Nanobody recognition of a bacterial glycogen synthase

The surface covered by this nanobody, on a bacterial glycogen synthase, consisted mostly of strands and their connecting loops, with arginines interspersed among aromatic, aliphatic and acidic side chains.

Target sequence, possibly a single domain: MRDLPDGRIRYYGAVNPAARPGEMAGRRLVREWSPQTSRTRTWHETLDHAGNIRQIRPETKFTGGNKVHYQFDTNRKYIGQW

Starting nanobody: EVQLVESGGGLVQPGGSLTLSCAASGSNSIFDYLAWYRQAPGKKRELVAEIYIDEDKDYMDSVKGRFTISRDNAKNSVYLQMNSLRAEDTAVYYCAADTTSKGGISTAHWGQGTLVTVSS

Predicted starting complex, target first:
């Protein structure tokens, strides 16, 4: 659990290792609560072996029921989605 | 180092419109959360609107229907379209961001603020 400077609270799940060897180390669940809105938001993060976030996938209730995968390079630059 | 730069504040008559912009500069970072806060004289800073990377949005009740938050992920920018402005909207508006540094840990950043004055 981590307190953010604006009062939001974020929970980081354990990293589930990637099923196959490769560039990505694994994926974790992240959940956040906002005291200002009393809402919870949840997303998945895929990490490479250096700990860079390479993919963010919001839970489908936030994307209209579809899995949308936001992609990042090793310099944390947004490079697209699928 | 990340710097947030707000622009677009000014003096406007009641019922008028303004568009605020905030651009991130400095190191490349993931902005999974962007928001606008405001602080009126003698009041605490309050959340106005927030937006996540998937463009999921939330607004404080008093601005719903009048303000629209949006973002451009490629430019690391966030915008606040303010319509139907009222005297009560007079405040310094601050851009806020969470950035993800190496290691996947978020850190929060704040801009210096841009003044919006709604007056006849």

All structures and binding effects here were computed, and none was measured. Numbering is sequential along each chain, without an antibody scheme, and residues belong to the binder unless marked as the target's. Each mutant was built from, and compared with, the best design so far, called the incumbent.

1. Asp32 to Glu, Thr100 to Ser and Lys102 to Arg were together predicted to strengthen binding, and the mutant became the incumbent. In CDR1, residue 32 exchanged a salt bridge with target Arg10 for packing against target Trp43 and Ile56, though it remained near target Glu45. In CDR3, residue 100 left target Ile53 to hydrogen-bond with target Tyr12, while Arg102 met target Gly51.

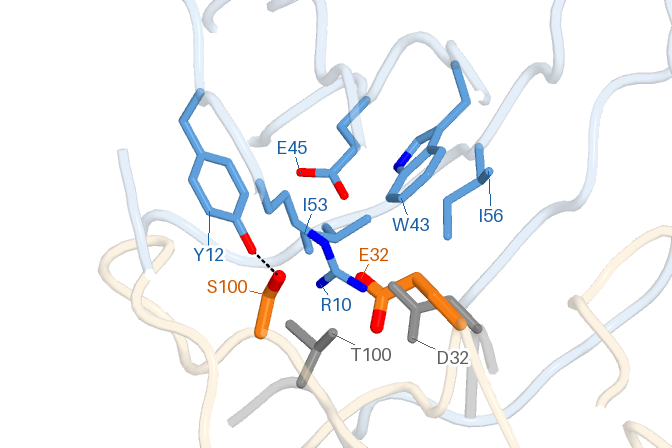
Asp32 to Glu and Thr100 to Ser, old side chains gray and new orange, with target Arg10, Tyr12 and Trp43 in blue. Throughout, dashed lines are the polar contacts of just the one model drawn; the text follows the consensus of the predictions, so the two can differ.

2. Ile30 to Val, Ser101 to Thr and Ser106 to Val gave a better predicted binder and were carried forward. Val30 kept the contacts with target Ile53, Phe72 and Arg76, and the Thr101 backbone bonded to target Arg28. Residue 106 traded hydrogen bonds for packing against target Leu4 and Tyr12, a patch that may suit a nonpolar group.

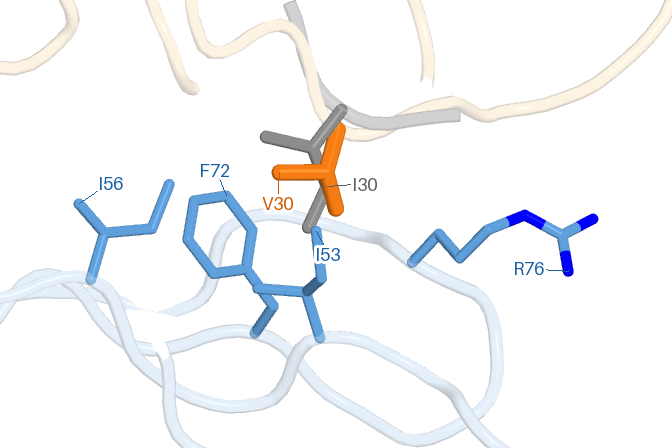
Ile30 to Val beside target Ile53, Phe72 and Arg76.

3. Ser29 to Val, Asp56 to Gly and Ile105 to Phe were predicted to weaken binding. Residues 29 and 105 stayed peripheral, so the likeliest cost was the CDR2 carboxylate at 56, which had paired with target Arg39 and Arg41.

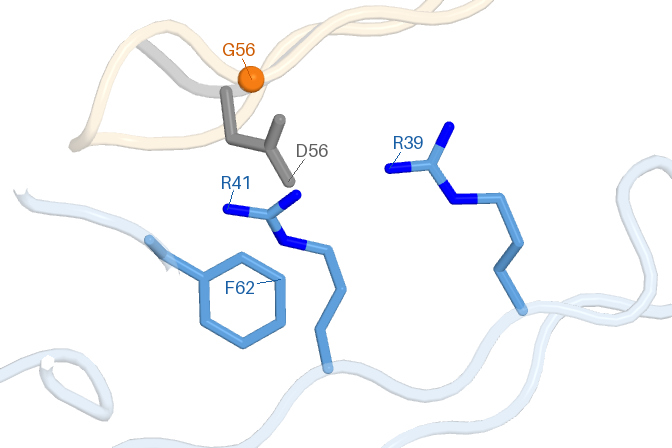
Asp56 to Gly with target Arg39 and Arg41.

4. The mutant with Glu32 to Asp, Ile53 to Phe and Ile105 to Glu scored far below the incumbent. Glu32 had rested against target Trp43, and Ile53 against target Ile56 and Tyr70. The mutant could not be placed reliably, leaving its contacts unknown.

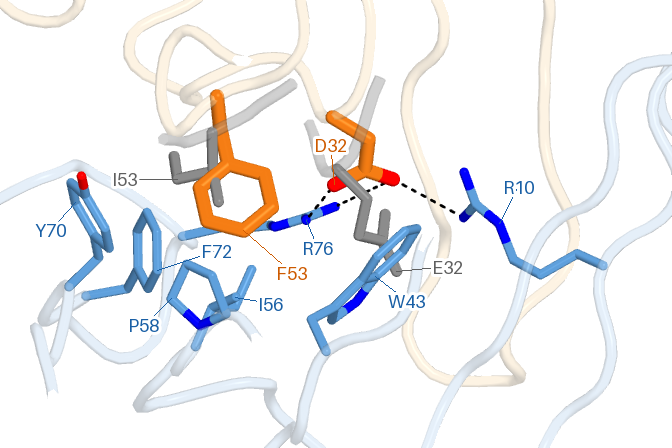
Glu32 to Asp and Ile53 to Phe near target Trp43, Ile56 and Tyr70.

5. Asn28 to Ile, Ser29 to Phe and Ile105 to Arg made a poorer predicted binder. Residue 28 lost its packing and backbone hydrogen bond with target Arg76, and the larger side chains at 29 and 105 found little contact in return.

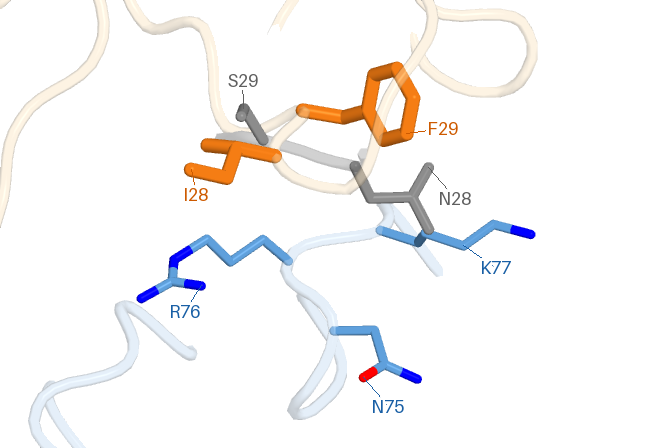
Asn28 to Ile and Ser29 to Phe beside target Arg76.

6. Arg102 to Asp, Gly103 to Asn and Ala108 to Tyr left predicted binding about unchanged, and the incumbent stayed. Backbone bonds from 102 and 103 to target Arg28 and Arg2 survived the new side chains. Tyr108 gained packing and a hydrogen bond with target Asp6, while Tyr37 lost its packing there.

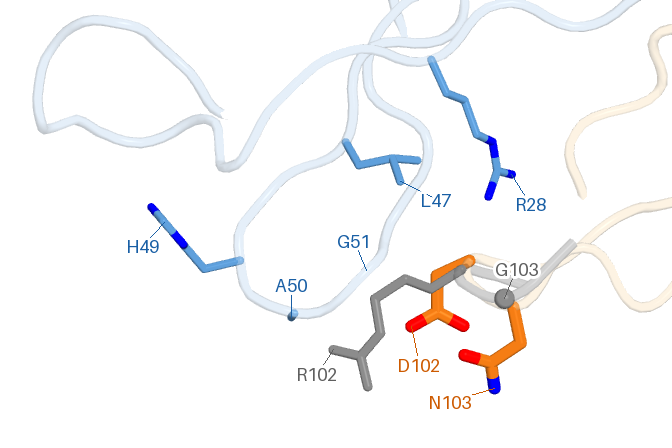
Arg102 to Asp and Gly103 to Asn near target Arg28 and Gly51.

7. With Leu34 to Met, Ser100 to Thr and Gly103 to Asn, the mutant scored roughly level with the incumbent and was not kept. Residue 34 lay outside the interface, and Asn103 retained the backbone bond. Threonine preserved a hydroxyl and the hydrogen bond to target Tyr12, though not that to target Arg28.

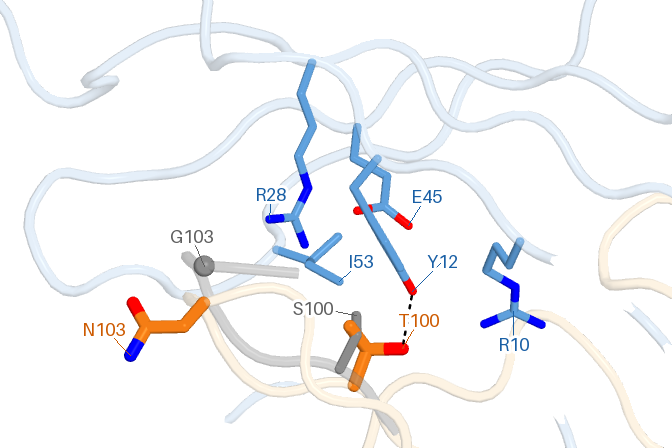
Ser100 to Thr and Gly103 to Asn with target Tyr12 and Arg28.

8. Asn28 to Ser alone was predicted to be about neutral and was not adopted. Serine kept the backbone bond to target Arg76 and replaced packing with a hydrogen bond to that residue's main chain, apparently an even exchange.

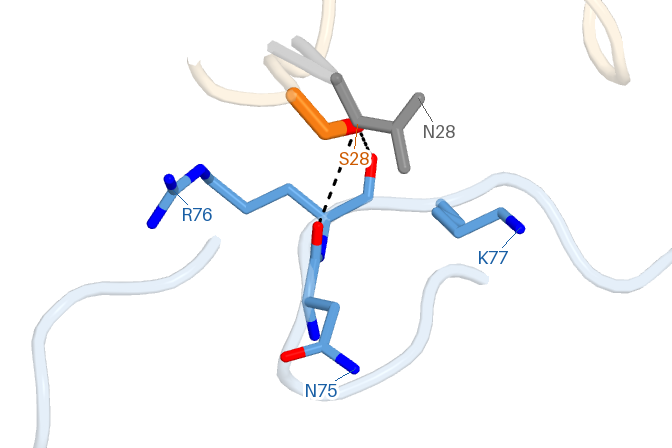
Asn28 to Ser beside target Asn75, Arg76 and Lys77.

9. Arg102 to Tyr made little difference to predicted stability, so arginine remained. The ring added packing against target Val15 and Leu47 while the backbone still held target Arg28. Elsewhere, binder Ile53 lost contact with target Ile56, possibly offsetting the addition.

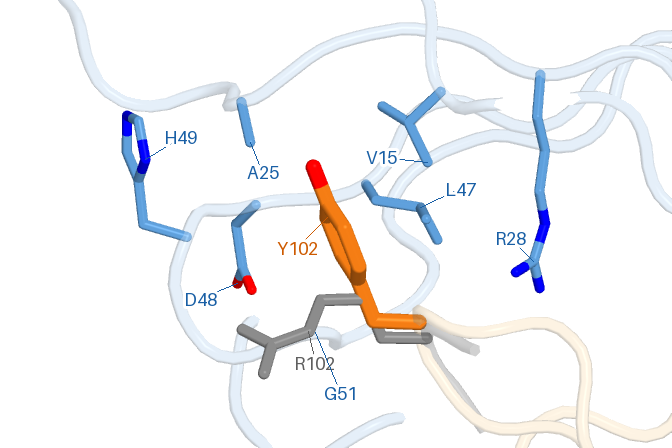
Arg102 to Tyr among target Val15, Leu47 and Gly51.

10. Glu32 to Asp, Lys57 to Thr and Asp58 to Asn were predicted to destabilize the complex. Residue 32 gave up target Tyr12 and Trp43 for a salt bridge with target Arg10. Residue 58 lost its salt bridge with target Arg39, and 57 remained marginal. This mutant alone could not apportion the loss.

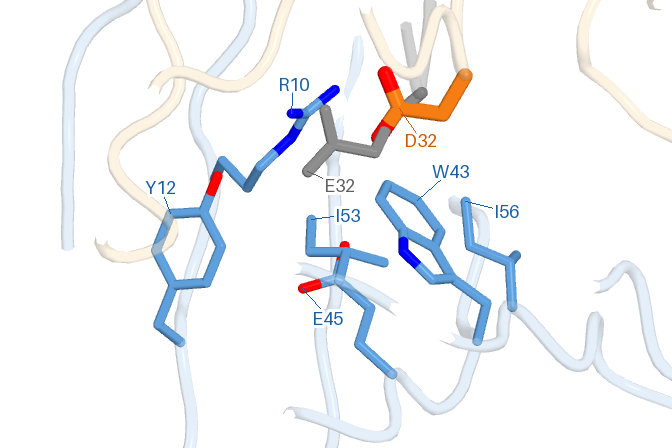
Glu32 to Asp with target Arg10, Tyr12 and Trp43.

11. Ile53 to Val, Ser100 to Leu and Gly104 to Leu produced a much poorer predicted binder, with no dependable model of the complex. The substitutions shortened a side chain lying against target Ile56 and Tyr70, removed a hydroxyl bonded to target Tyr12 and Arg28, and added bulk where the backbone met target Arg2. Any could have contributed.

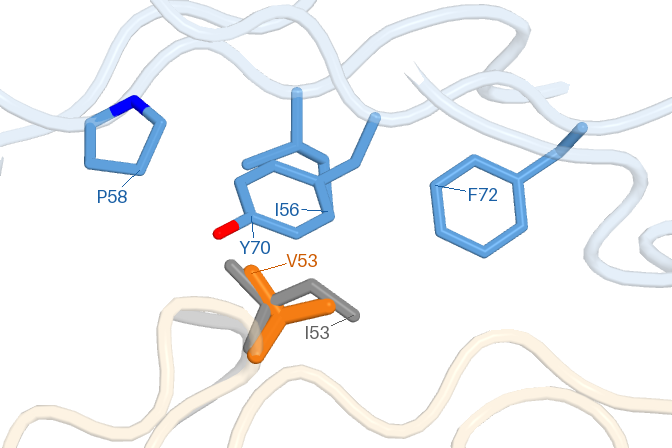
Ile53 to Val near target Ile56, Tyr70 and Phe72.

12. Ser100 to Lys was predicted to weaken binding greatly. Hydrogen bonds to target Tyr12 and Arg28 gave way to a positive charge beside that arginine, and nearby Arg102 lost its hold on target Arg28 and Gly51. Repulsion and added length probably disturbed the loop.

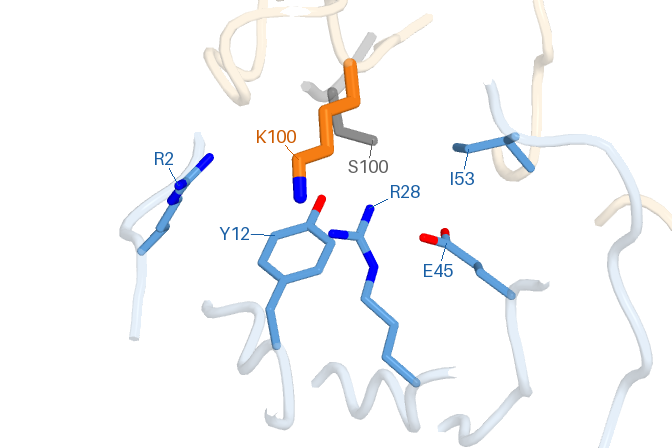
Ser100 to Lys beside target Tyr12 and Arg28.

13. The combination of Val30 to Met, Tyr52 to Phe and Asp58 to Met scored far below the incumbent. Met30 shifted from target Ile53 toward target Tyr78. Phe52 lacked the hydroxyl that had bonded to target Glu32, and Met58 touched target Arg39 without a salt bridge. The separate costs were unresolved.

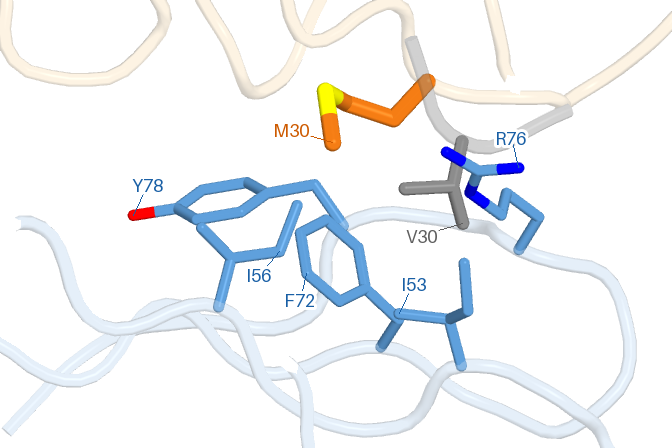
Val30 to Met among target Ile53, Phe72 and Tyr78.

14. Asp58 to Asn alone was predicted to stabilize the complex, and this mutant became the incumbent. The amide still lay against target Thr37 and replaced the salt bridge to target Arg39 with a hydrogen bond. These contacts did not readily explain the gain, though shedding a charge may have eased repulsion within the acidic CDR2.

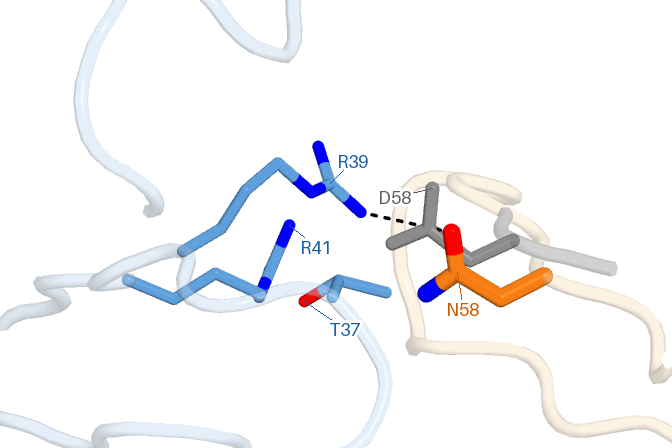
Asp58 to Asn with target Thr37, Arg39 and Arg41.

15. Glu32 to Asp, Asn58 to Asp and Gly103 to Asn were predicted to destabilize the complex severely. In the new incumbent, Glu32 paired with target Arg41 and lay against target Trp43 and Ile56. Asp32 instead paired with target Arg10, close to the like charge of target Glu45. Residue 58 reverted to its salt bridge, and 103 kept its backbone bond.

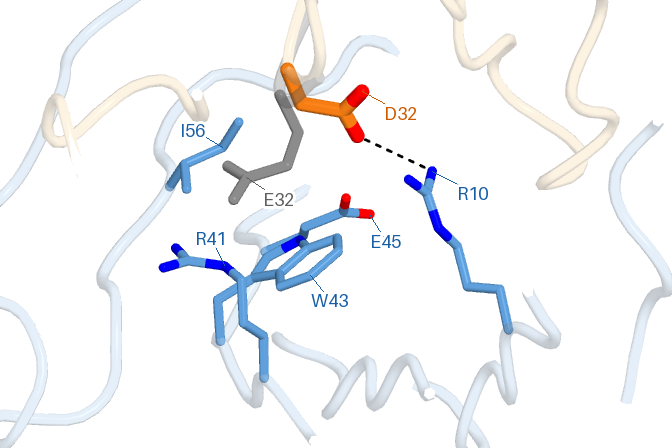
Glu32 to Asp among target Arg10, Arg41, Trp43 and Glu45.

16. Glu32 to Asp, Arg102 to Tyr and Gly103 to Asn gave a far poorer predicted binder. Tyr102 and Asn103 kept their backbone bonds to target Arg28 and Arg2, and both had been tolerated earlier. Suspicion therefore fell on Asp32, which again abandoned target Arg41, Trp43 and Ile56.

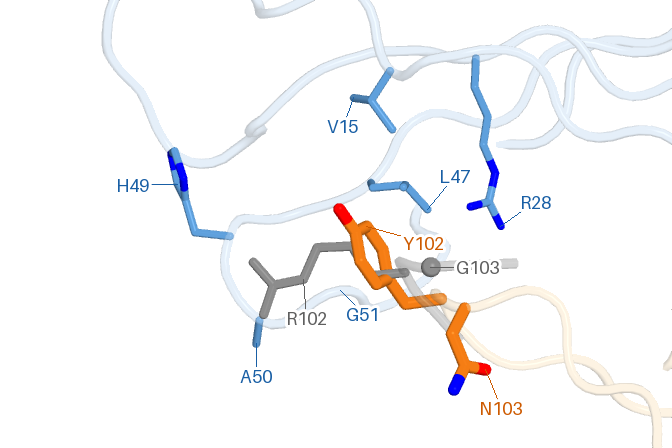
Arg102 to Tyr and Gly103 to Asn near target Arg28, Leu47 and Gly51.

17. The mutant carrying Ser27 to Trp, Tyr52 to Glu and Ile53 to Asn scored far below the incumbent, and its placement was uncertain. Judging from the incumbent, Glu52 would face target Glu32 with a like charge, and Asn53 would bring a polar amide to target Ile56, Tyr70 and Phe72. Ser27 had made little contact.

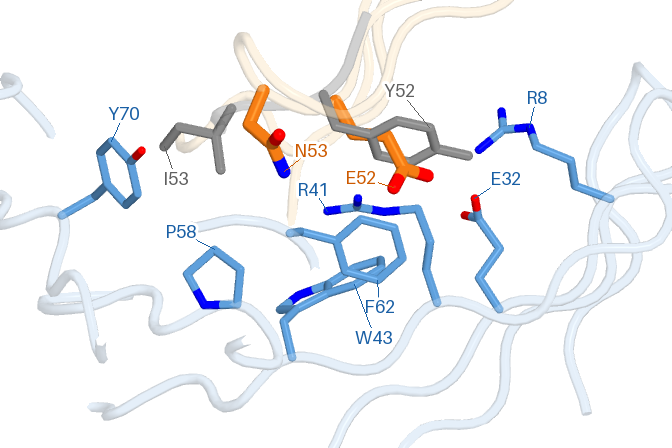
Tyr52 to Glu and Ile53 to Asn, laid onto the incumbent's pose, with target Glu32, Arg41 and Tyr70.

18. Tyr33 to Gln, Asp54 to Leu and Asp98 to Met were predicted to weaken binding sharply, and no trustworthy arrangement emerged. Tyr33 had hydrogen-bonded to target Asp6, Asp54 had paired with target Arg41, and Asp98 with target Arg8 and Arg10. Neither leucine nor methionine could supply such salt bridges, a plausible cause.

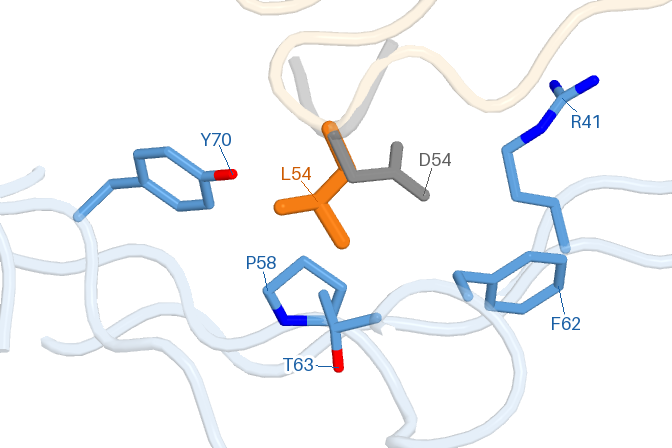
Asp54 to Leu near target Arg41, Pro58 and Tyr70.

19. Glu32 to Asp by itself made a much poorer predicted binder. The salt bridge to target Arg41 and the packing against target Trp43 and Ile56 disappeared, leaving the carboxylate near target Glu45. Since charge was conserved, the difference most likely lay in the reach of glutamate's extra methylene.

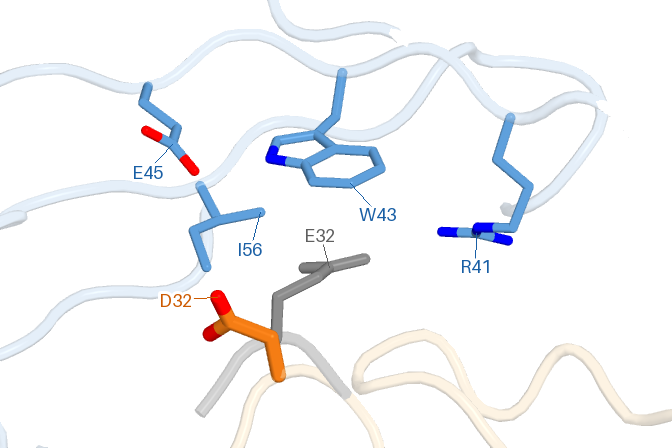
Glu32 to Asp with target Arg41, Trp43, Glu45 and Ile56.

The best design was mutant 14, a far better predicted binder than the start, with a confidently modelled interface. It carried Ile30 to Val, Asp32 to Glu, Asp58 to Asn, Thr100 to Ser, Ser101 to Thr, Lys102 to Arg and Ser106 to Val.

Final nanobody: EVQLVESGGGLVQPGGSLTLSCAASGSNSVFEYLAWYRQAPGKKRELVAEIYIDEDKNYMDSVKGRFTISRDNAKNSVYLQMNSLRAEDTAVYYCAADTSTRGGIVTAHWGQGTLVTVSS

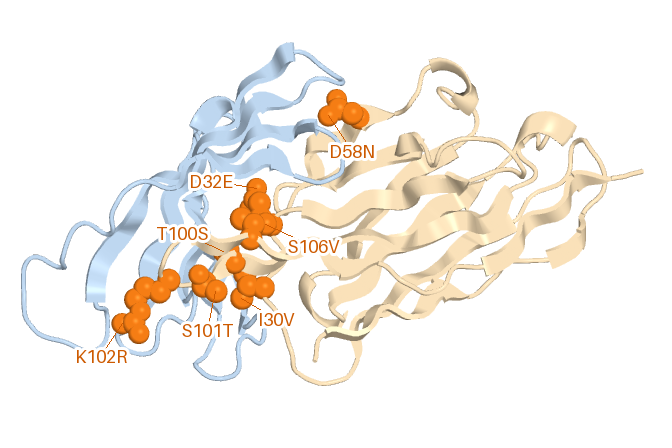
The final complex, target pale blue and binder pale orange, with side chains that differ from the start as orange spheres.

The predictions most clearly favored glutamate over aspartate at 32, asparagine over aspartate at 58, and a small hydroxyl side chain at 100, facing target Tyr12 and Arg28. Less directly, combined substitutions supported branched nonpolar residues at 30, 53 and 106, tyrosine at 52, and carboxylates at 54, 56 and 98 opposite the target's arginines. Positions 102 and 103, which engaged largely through backbone, tolerated variety. The predictions disfavored shortening residue 32, placing a long cation at 100 beside target Arg28 and, less certainly, stripping away those carboxylates or making the contact at 53 polar.